# Reading the interface of a minibinder for a DUF1805 protein

The starting design is a 93-residue minibinder that meets a DUF1805 domain-containing protein through two strands and a helix. All structures and binding effects here are computed, not measured.

Target: MIEMKPLMLDGHQVTAISVQLPKTSLLMVTTEKGYIMCGALDVGLLNERLASRGIIAGRALGVRTIDQLLEAPLESVTFAAEEMGIVPGMRGKDAILAML

Starting design: GKSSSKKRKLRIPLFFGIDDNGGISEAVDLGKSKPFDSADDFYKKLKKAVEKTDASEKAKKEFLEEWREVAEEFVDSIKEYRKQGYEVTMDVV

Predicted structure:
Amino acid sequence: MIEMKPLMLDGHQVTAISVQLPKTSLLMVTTEKGYIMCGALDVGLLNERLASRGIIAGRALGVRTIDQLLEAPLESVTFAAEEMGIVPGMRGKDAILAML
Amino acid sequence: GKSSSKKRKLRIPLFFGIDDNGGISEAVDLGKSKPFDSADDFYKKLKKAVEKTDASEKAKKEFLEEWREVAEEFVDSIKEYRKQGYEVTMDVV
């Protein structure tokens, strides 16, 4: 099952993407500037090898639904996200709103 | 002004694994290029990425069969967003 649906957060439209297959579980909420994602996101790669891309992102571990992703504290974030005030421990929803 | 509403962007993170050379070459193109043109194009690129991993051949086969079955639905979803005026880009990570 693959879903790409609009999601309203505090009057702002973002996109929720969910890939739920027998062996694959990907959860992400994305905006025009950046995104948050489940534990599949390699934040270390984005901060080191791909740092020049300036990707604004954060990940949350142990989430199984979009609602959980929005409420969970981010385990890690990219350097570009920190430049916007997005830090580890922040709720995924709050990080998304900071990207708008 | 209303100019920002006509350039809505959909950013899709795709993760295919870690490559010491800064990712997969198609991924670099997707970070600056147009989205996949077809389900076959998407699947071909995904297959190349999966084949580079250290997973067993059985795990690779089962993963690719799963994604083969849904590749058209995934690409069709992207095309629908493009019809609504989104500029769709992919960050392969």
């Amino acid at each position: 099952m693959i879903e790409m649906k609009p999601l309203m957060l505090d009057g702002h439209q973002v996109t929720a993407i969910s890939v739920q297959l027998p062996k694959t579980s990907l959860l992400m909420v994305t905006t025009e500037k950046g995104y948050i994602m489940c534990g599949a996101l390699d934040v270390g790669l984005l901060n080191e090898r791909l740092a020049s891309r300036g990707i604004i992102a954060g990940r949350a571990l142990g989430v199984r639904t979009i609602d959980q992703l929005l409420e969970a504290p981010l385990e890690s974030v990219t350097f570009a996200a920190e430049e916007m005030g997005i830090v580890p421990g922040m709720r995924g929803k709050d990080a998304i709103l900071a990207m708008l | 002004g209303k100019s920002s509403s006509k350039k809505r962007k959909l950013r899709i993170p795709l993760f295919f694994g870690i490559d010491d050379n800064g990712g997969i070459s198609e991924a670099v193109d997707l970070g600056k290029s147009k989205p996949f043109d077809s389900a076959d194009d998407f699947y071909k690129k995904l297959k190349k990425a999966v084949e580079k991993t250290d997973a067993s051949e059985k795990a690779k086969k089962e993963f690719l069969e799963e994604w083969r079955e849904v590749a058209e639905e995934f690409v069709d979803s992207i095309k629908e967003y493009r019809k609504q005026g989104y500029e769709v880009t992919m960050d392969v990570v």

The binder's first strand runs alongside target T30 and E32 and crosses target M28, Y35 and M37. Its second helix lies over target I2, M4, V19 and L21, and its second strand ends near target L46 and R53. Every mutation is in the binder, and each trial builds on the running best, initially this design.

## Trial 1

Are R11G and F74D together a gain or a loss for binding? A large predicted loss, with no reliable placement on the target.

Strand residue R11 hydrogen-bonds to target T30 and E32, while helix residue F74 covers target I2 and M4. Glycine may loosen the strand, and aspartate puts charge against a greasy surface. Either could be responsible.

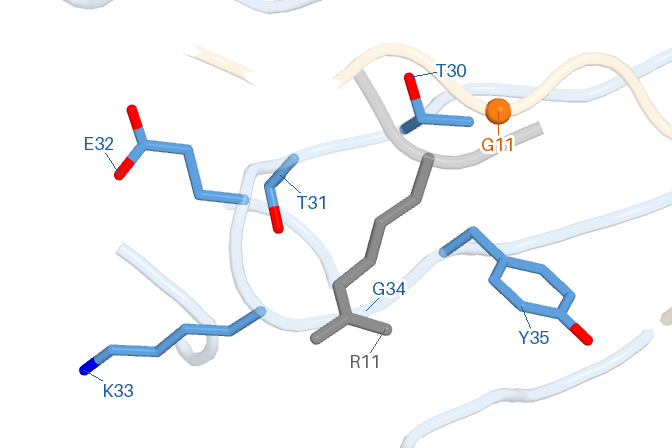
R11G beside target T30, E32, K33 and Y35, with the old side chain gray, the new one orange and the target blue. The close-ups each come from a single predicted structure, whose polar contacts are dashed; the text goes by what most predictions agree on, which may be fewer bonds.

## Trial 2

Would S77H with E80R outcompete the running best? Yes, it is predicted to, and both mutations carry forward.

In the helix, S77 touches only target M4. Histidine also reaches target I2 and hydrogen-bonds to its backbone. E80 has no lasting contact, whereas arginine bonds to the backbone of target M4. Both longer side chains may help by satisfying an exposed strand edge.

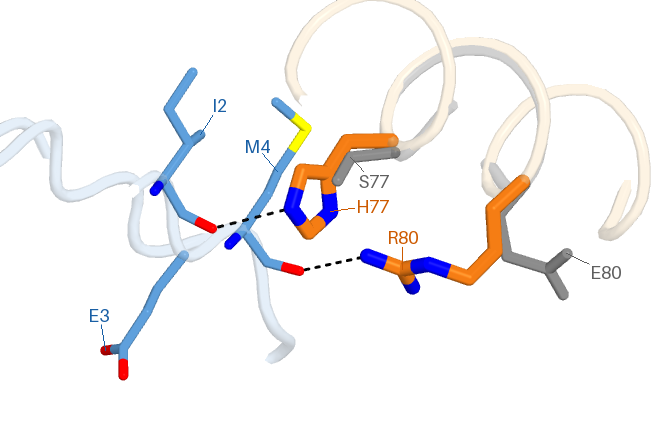
S77H and E80R near target I2, E3 and M4.

## Trial 3

Do R11M and E66R improve or spoil binding? They spoil it badly in the prediction, leaving no dependable pose.

Methionine keeps much of R11's length but lacks its polar tip. Helix residue E66 hydrogen-bonds to target T24 and the backbone of K23; arginine reverses its charge beside that lysine, plausibly causing repulsion.

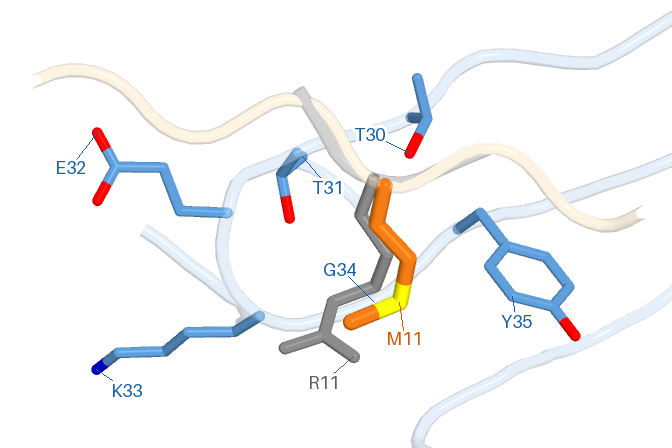
R11M beside target T30, E32, K33 and Y35.

## Trial 4

Judge E66L with V70Y: does binding drop? Yes, predicted binding drops.

Leucine still touches target L21 but gives up E66's hydrogen bonds. One helical turn along, tyrosine keeps V70's contacts with target I2 and L21 and bonds to the backbone of target Q20. That apparently fails to compensate, and binder R80 also loses its hydrogen bond.

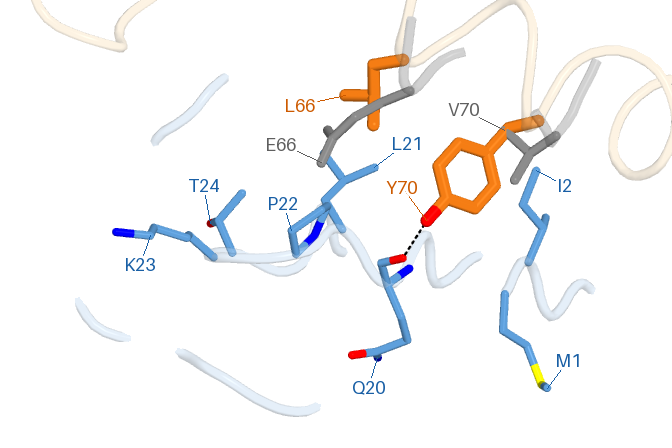
V70Y and E66L near target I2, Q20, L21, K23 and T24.

## Trial 5

Is E66R with E73F a gain or a loss? A heavy computed loss, with the binder's position uncertain.

Helix residue E73 rests against target M1 and I2 and hydrogen-bonds to the latter's backbone, which a phenylalanine side chain cannot do. E66R again places positive charge by target K23, though it never appears alone.

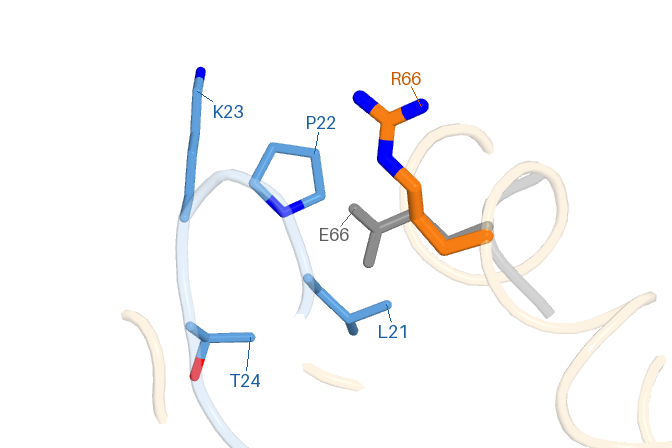
E66R beside target L21, P22, K23 and T24.

## Trial 6

Would R8Y with P13Q outcompete the running best? No, it is expected to lose by far, and no convincing complex emerges.

Loop residue R8 forms a salt bridge with target E32 that tyrosine cannot replace. Strand residue P13 nestles against target M28, Y35 and M37, a hydrophobic patch probably ill-suited to glutamine's amide.

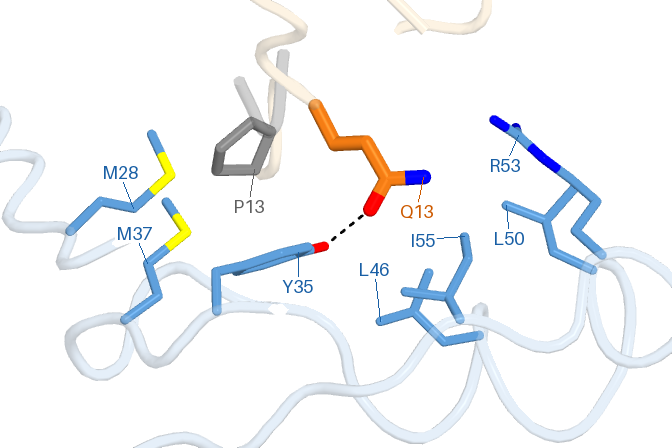
P13Q near target M28, Y35 and M37.

## Trial 7

Do P13M and Y86W improve or spoil binding? Modelled binding is much poorer, without a trustworthy pose.

Methionine is hydrophobic, so proline's compact shape may matter too. However, tryptophan also removes the hydroxyl of loop residue Y86, which hydrogen-bonds to target Q13, so the cause stays open.

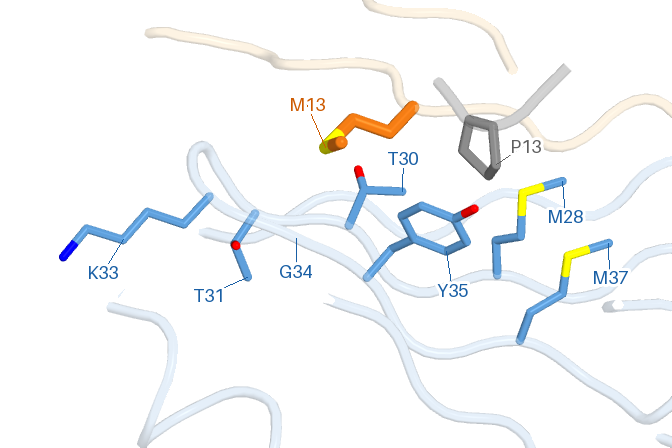
P13M near target M28, Y35 and M37.

## Trial 8

Judge F15P with V93T: does binding drop? No, predicted binding climbs, and this becomes the running best.

In the first strand, F15 touches target A40 and L41; proline sits against target L26, M37 and A40. At the binder's tail, threonine keeps V93's contact with target L46 but trades Y35 and L41 for L50. The binder shifts, bringing its W67 to target L26 and its E69 to target P22. A smaller ring at position 15 may permit this fit.

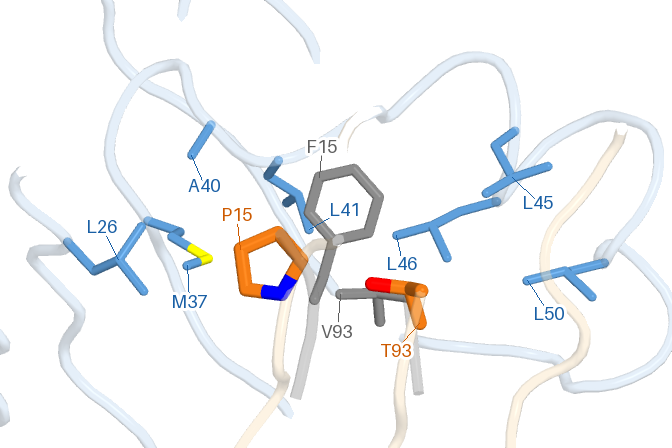
V93T and F15P near target L26, M37, A40, L46 and L50.

## Trial 9

Is P15E with G23E a gain or a loss? A large loss, by prediction.

Glutamate gives up P15's hydrophobic seat and only grazes the target, probably because charge suits that patch poorly. In the loop, G23 brushes target R49, but glutamate finds no steady partner. The pose moves.

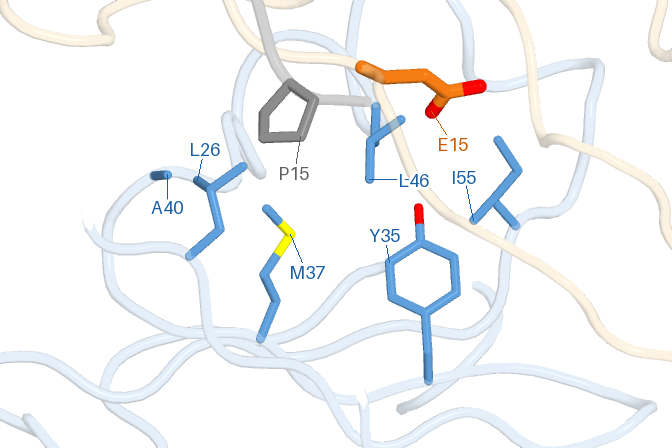
P15E near target L26, Y35, M37 and A40.

## Trial 10

Would K9Y with I78M outcompete the running best? No, it is predicted to fall far behind.

In the strand, tyrosine touches target E32 as K9 does, but without the complementary charge. In the helix, methionine loses I78's faint contact with target M4. The binder shifts and its P15 leaves target L26 and A40, which may cost more than either local change.

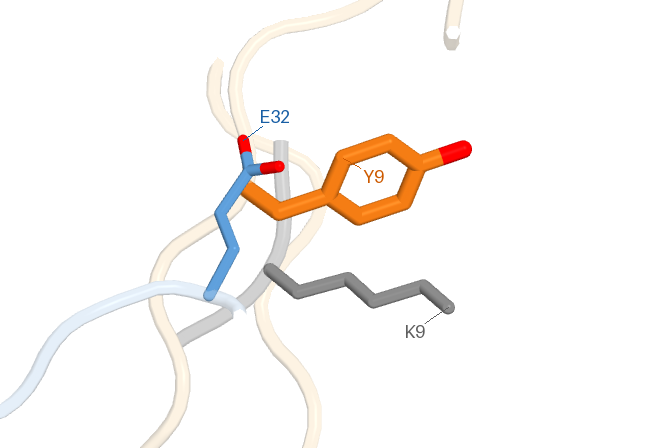
K9Y beside target E32.

## Trial 11

Do P15F and W67F improve or spoil binding? They sharply weaken computed binding.

The restored phenylalanine at position 15 reaches only target L41. Helix residue W67 spans target V19, L21 and L26, whereas its smaller replacement just skims the first two. Both changes seem to uncover the patch around target L26.

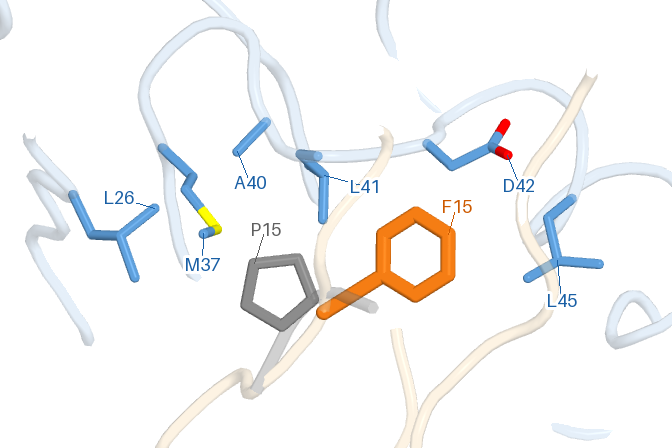
P15F near target L26, M37, A40 and L41.

## Trial 12

Judge S25E with T93V: does binding drop? No, it rises in the prediction, and both mutations are kept.

Loop residue S25 scarcely meets target L50, but glutamate forms a salt bridge with target R49. The returning valine contacts target L46 and L50 just as threonine does, with a more hydrophobic surface. Charge pairing and nonpolar burial could both contribute.

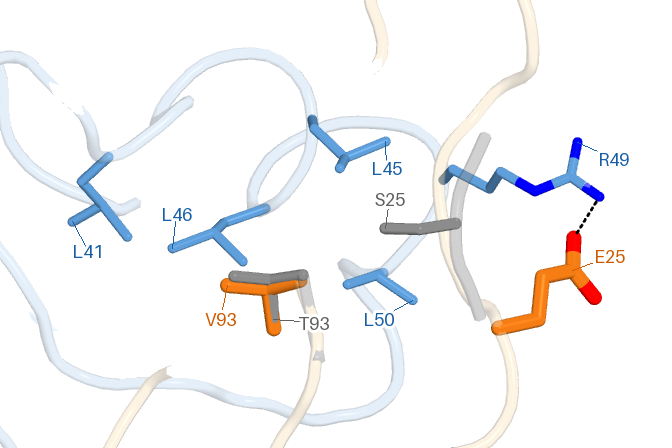
T93V and S25E near target L46, R49 and L50.

## Trial 13

Is L14W with F74Y a gain or a loss? A steep predicted loss.

Neither leucine nor tryptophan at strand position 14 holds a target contact. Tyrosine keeps F74's contact with target I2 and adds M4. Yet binder P15 loses its whole patch, so the added bulk may disturb how the strand sits.

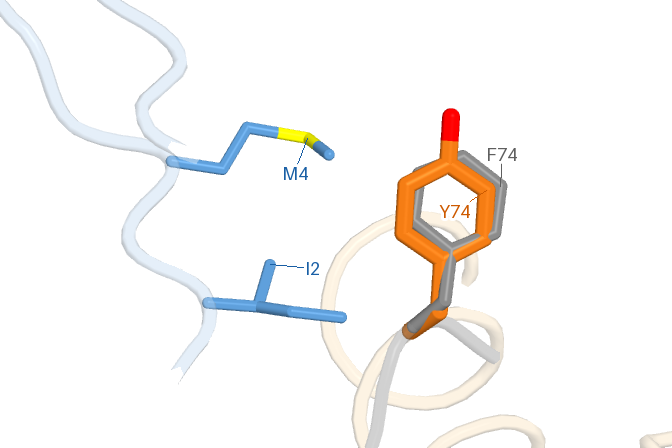
F74Y beside target I2 and M4.

## Trial 14

Would I12V with W67Y outcompete the running best? No, it is modelled as far weaker, with no credible pose.

Valine shortens strand residue I12, which leans on target I17. Tyrosine offers a smaller, more polar ring than W67. Both may leave hydrophobic surface poorly covered.

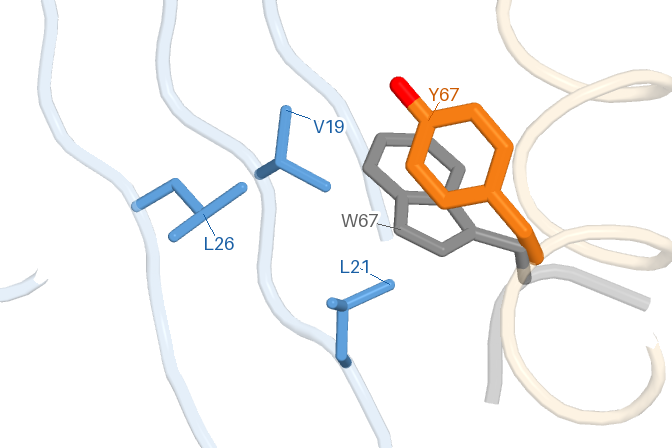
W67Y beside target V19, L21 and L26.

## Trial 15

Do L14W and Y81F improve or spoil binding? They are expected to spoil it severely.

In the helix, phenylalanine still touches target M4 and T15 but lacks Y81's hydroxyl, which bonds to the backbone of target M4 and K5. W14 again makes no lasting contact and may share the blame.

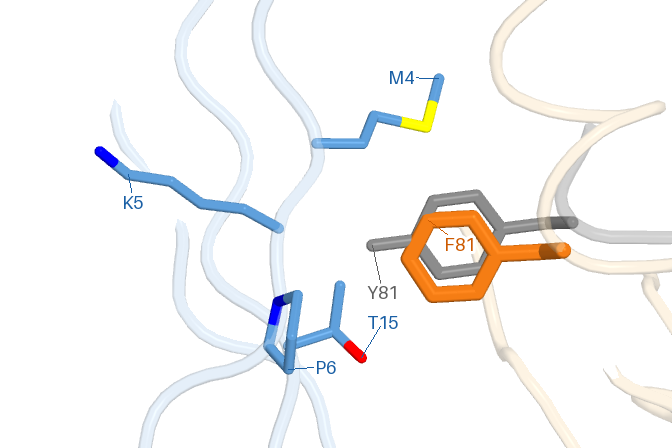
Y81F near target M4, K5 and T15.

## Trial 16

Judge L14W with W67Y: does binding drop? Yes, predicted binding plunges, and the placement becomes unreliable.

Binder W67's broad contact with target V19, L21 and L26 is again at stake. Each mutation also features in other heavy losses, so their shares cannot be separated.

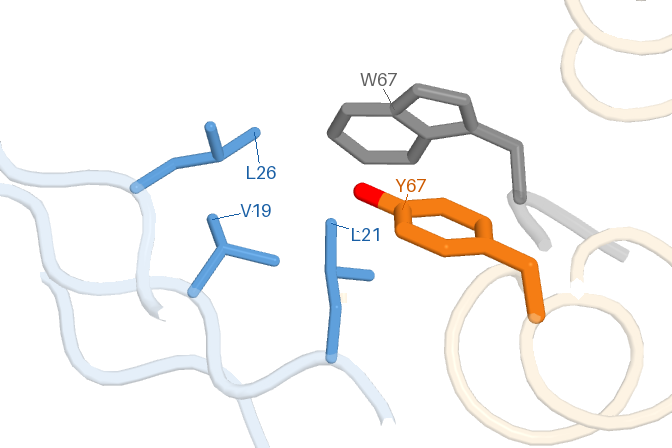
W67Y against target V19, L21 and L26.

## Trial 17

Is I12T with N21D a gain or a loss? A large computed loss, without a well-defined complex.

Like valine, threonine shortens I12 and may reach target I17 poorly. Loop residue N21 only brushes target R49; aspartate could pair with that arginine, but no reliable structure shows it doing so.

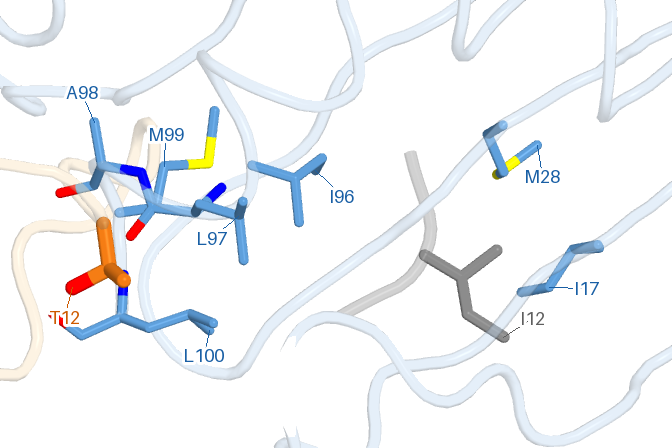
I12T, laid onto the earlier design's pose, near target I17 and M28.

## The resulting design

The overall best comes from trial 12 and differs from the start by F15P, S25E, S77H and E80R. Its predicted binding is far better, and its interface is modelled with confidence, although binder R80's hydrogen bond does not persist.

Final design: GKSSSKKRKLRIPLPFGIDDNGGIEEAVDLGKSKPFDSADDFYKKLKKAVEKTDASEKAKKEFLEEWREVAEEFVDHIKRYRKQGYEVTMDVV

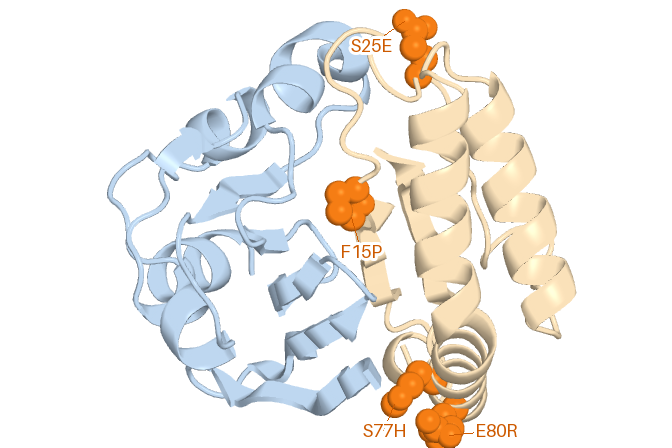
The final complex, with the target pale blue, the binder pale orange and side chains that differ from the start as orange spheres.

## What this target wants

Mutations come in pairs, so these preferences are inferences. Along the binder's first strand, the predictions favor R11 beside target T30 and E32, I12 against target I17, and compact prolines at 13 and 15 over the hydrophobic patch around target M37.

In the binder's helix, they favor broad W67 over target V19, L21 and L26, with nonpolar V70 and F74 by target I2. Binder E66, E73, H77 and Y81 supply hydrogen bonds to the target's backbone. Farther along the interface, acidic binder E25 pairs with target R49, and nonpolar binder V93 covers target L46 and L50.

The predictions disfavor positive charge at binder position 66, smaller residues at 12 or 67, tryptophan at 14, replacing either proline, and giving up side chains that hydrogen-bond to the target's backbone.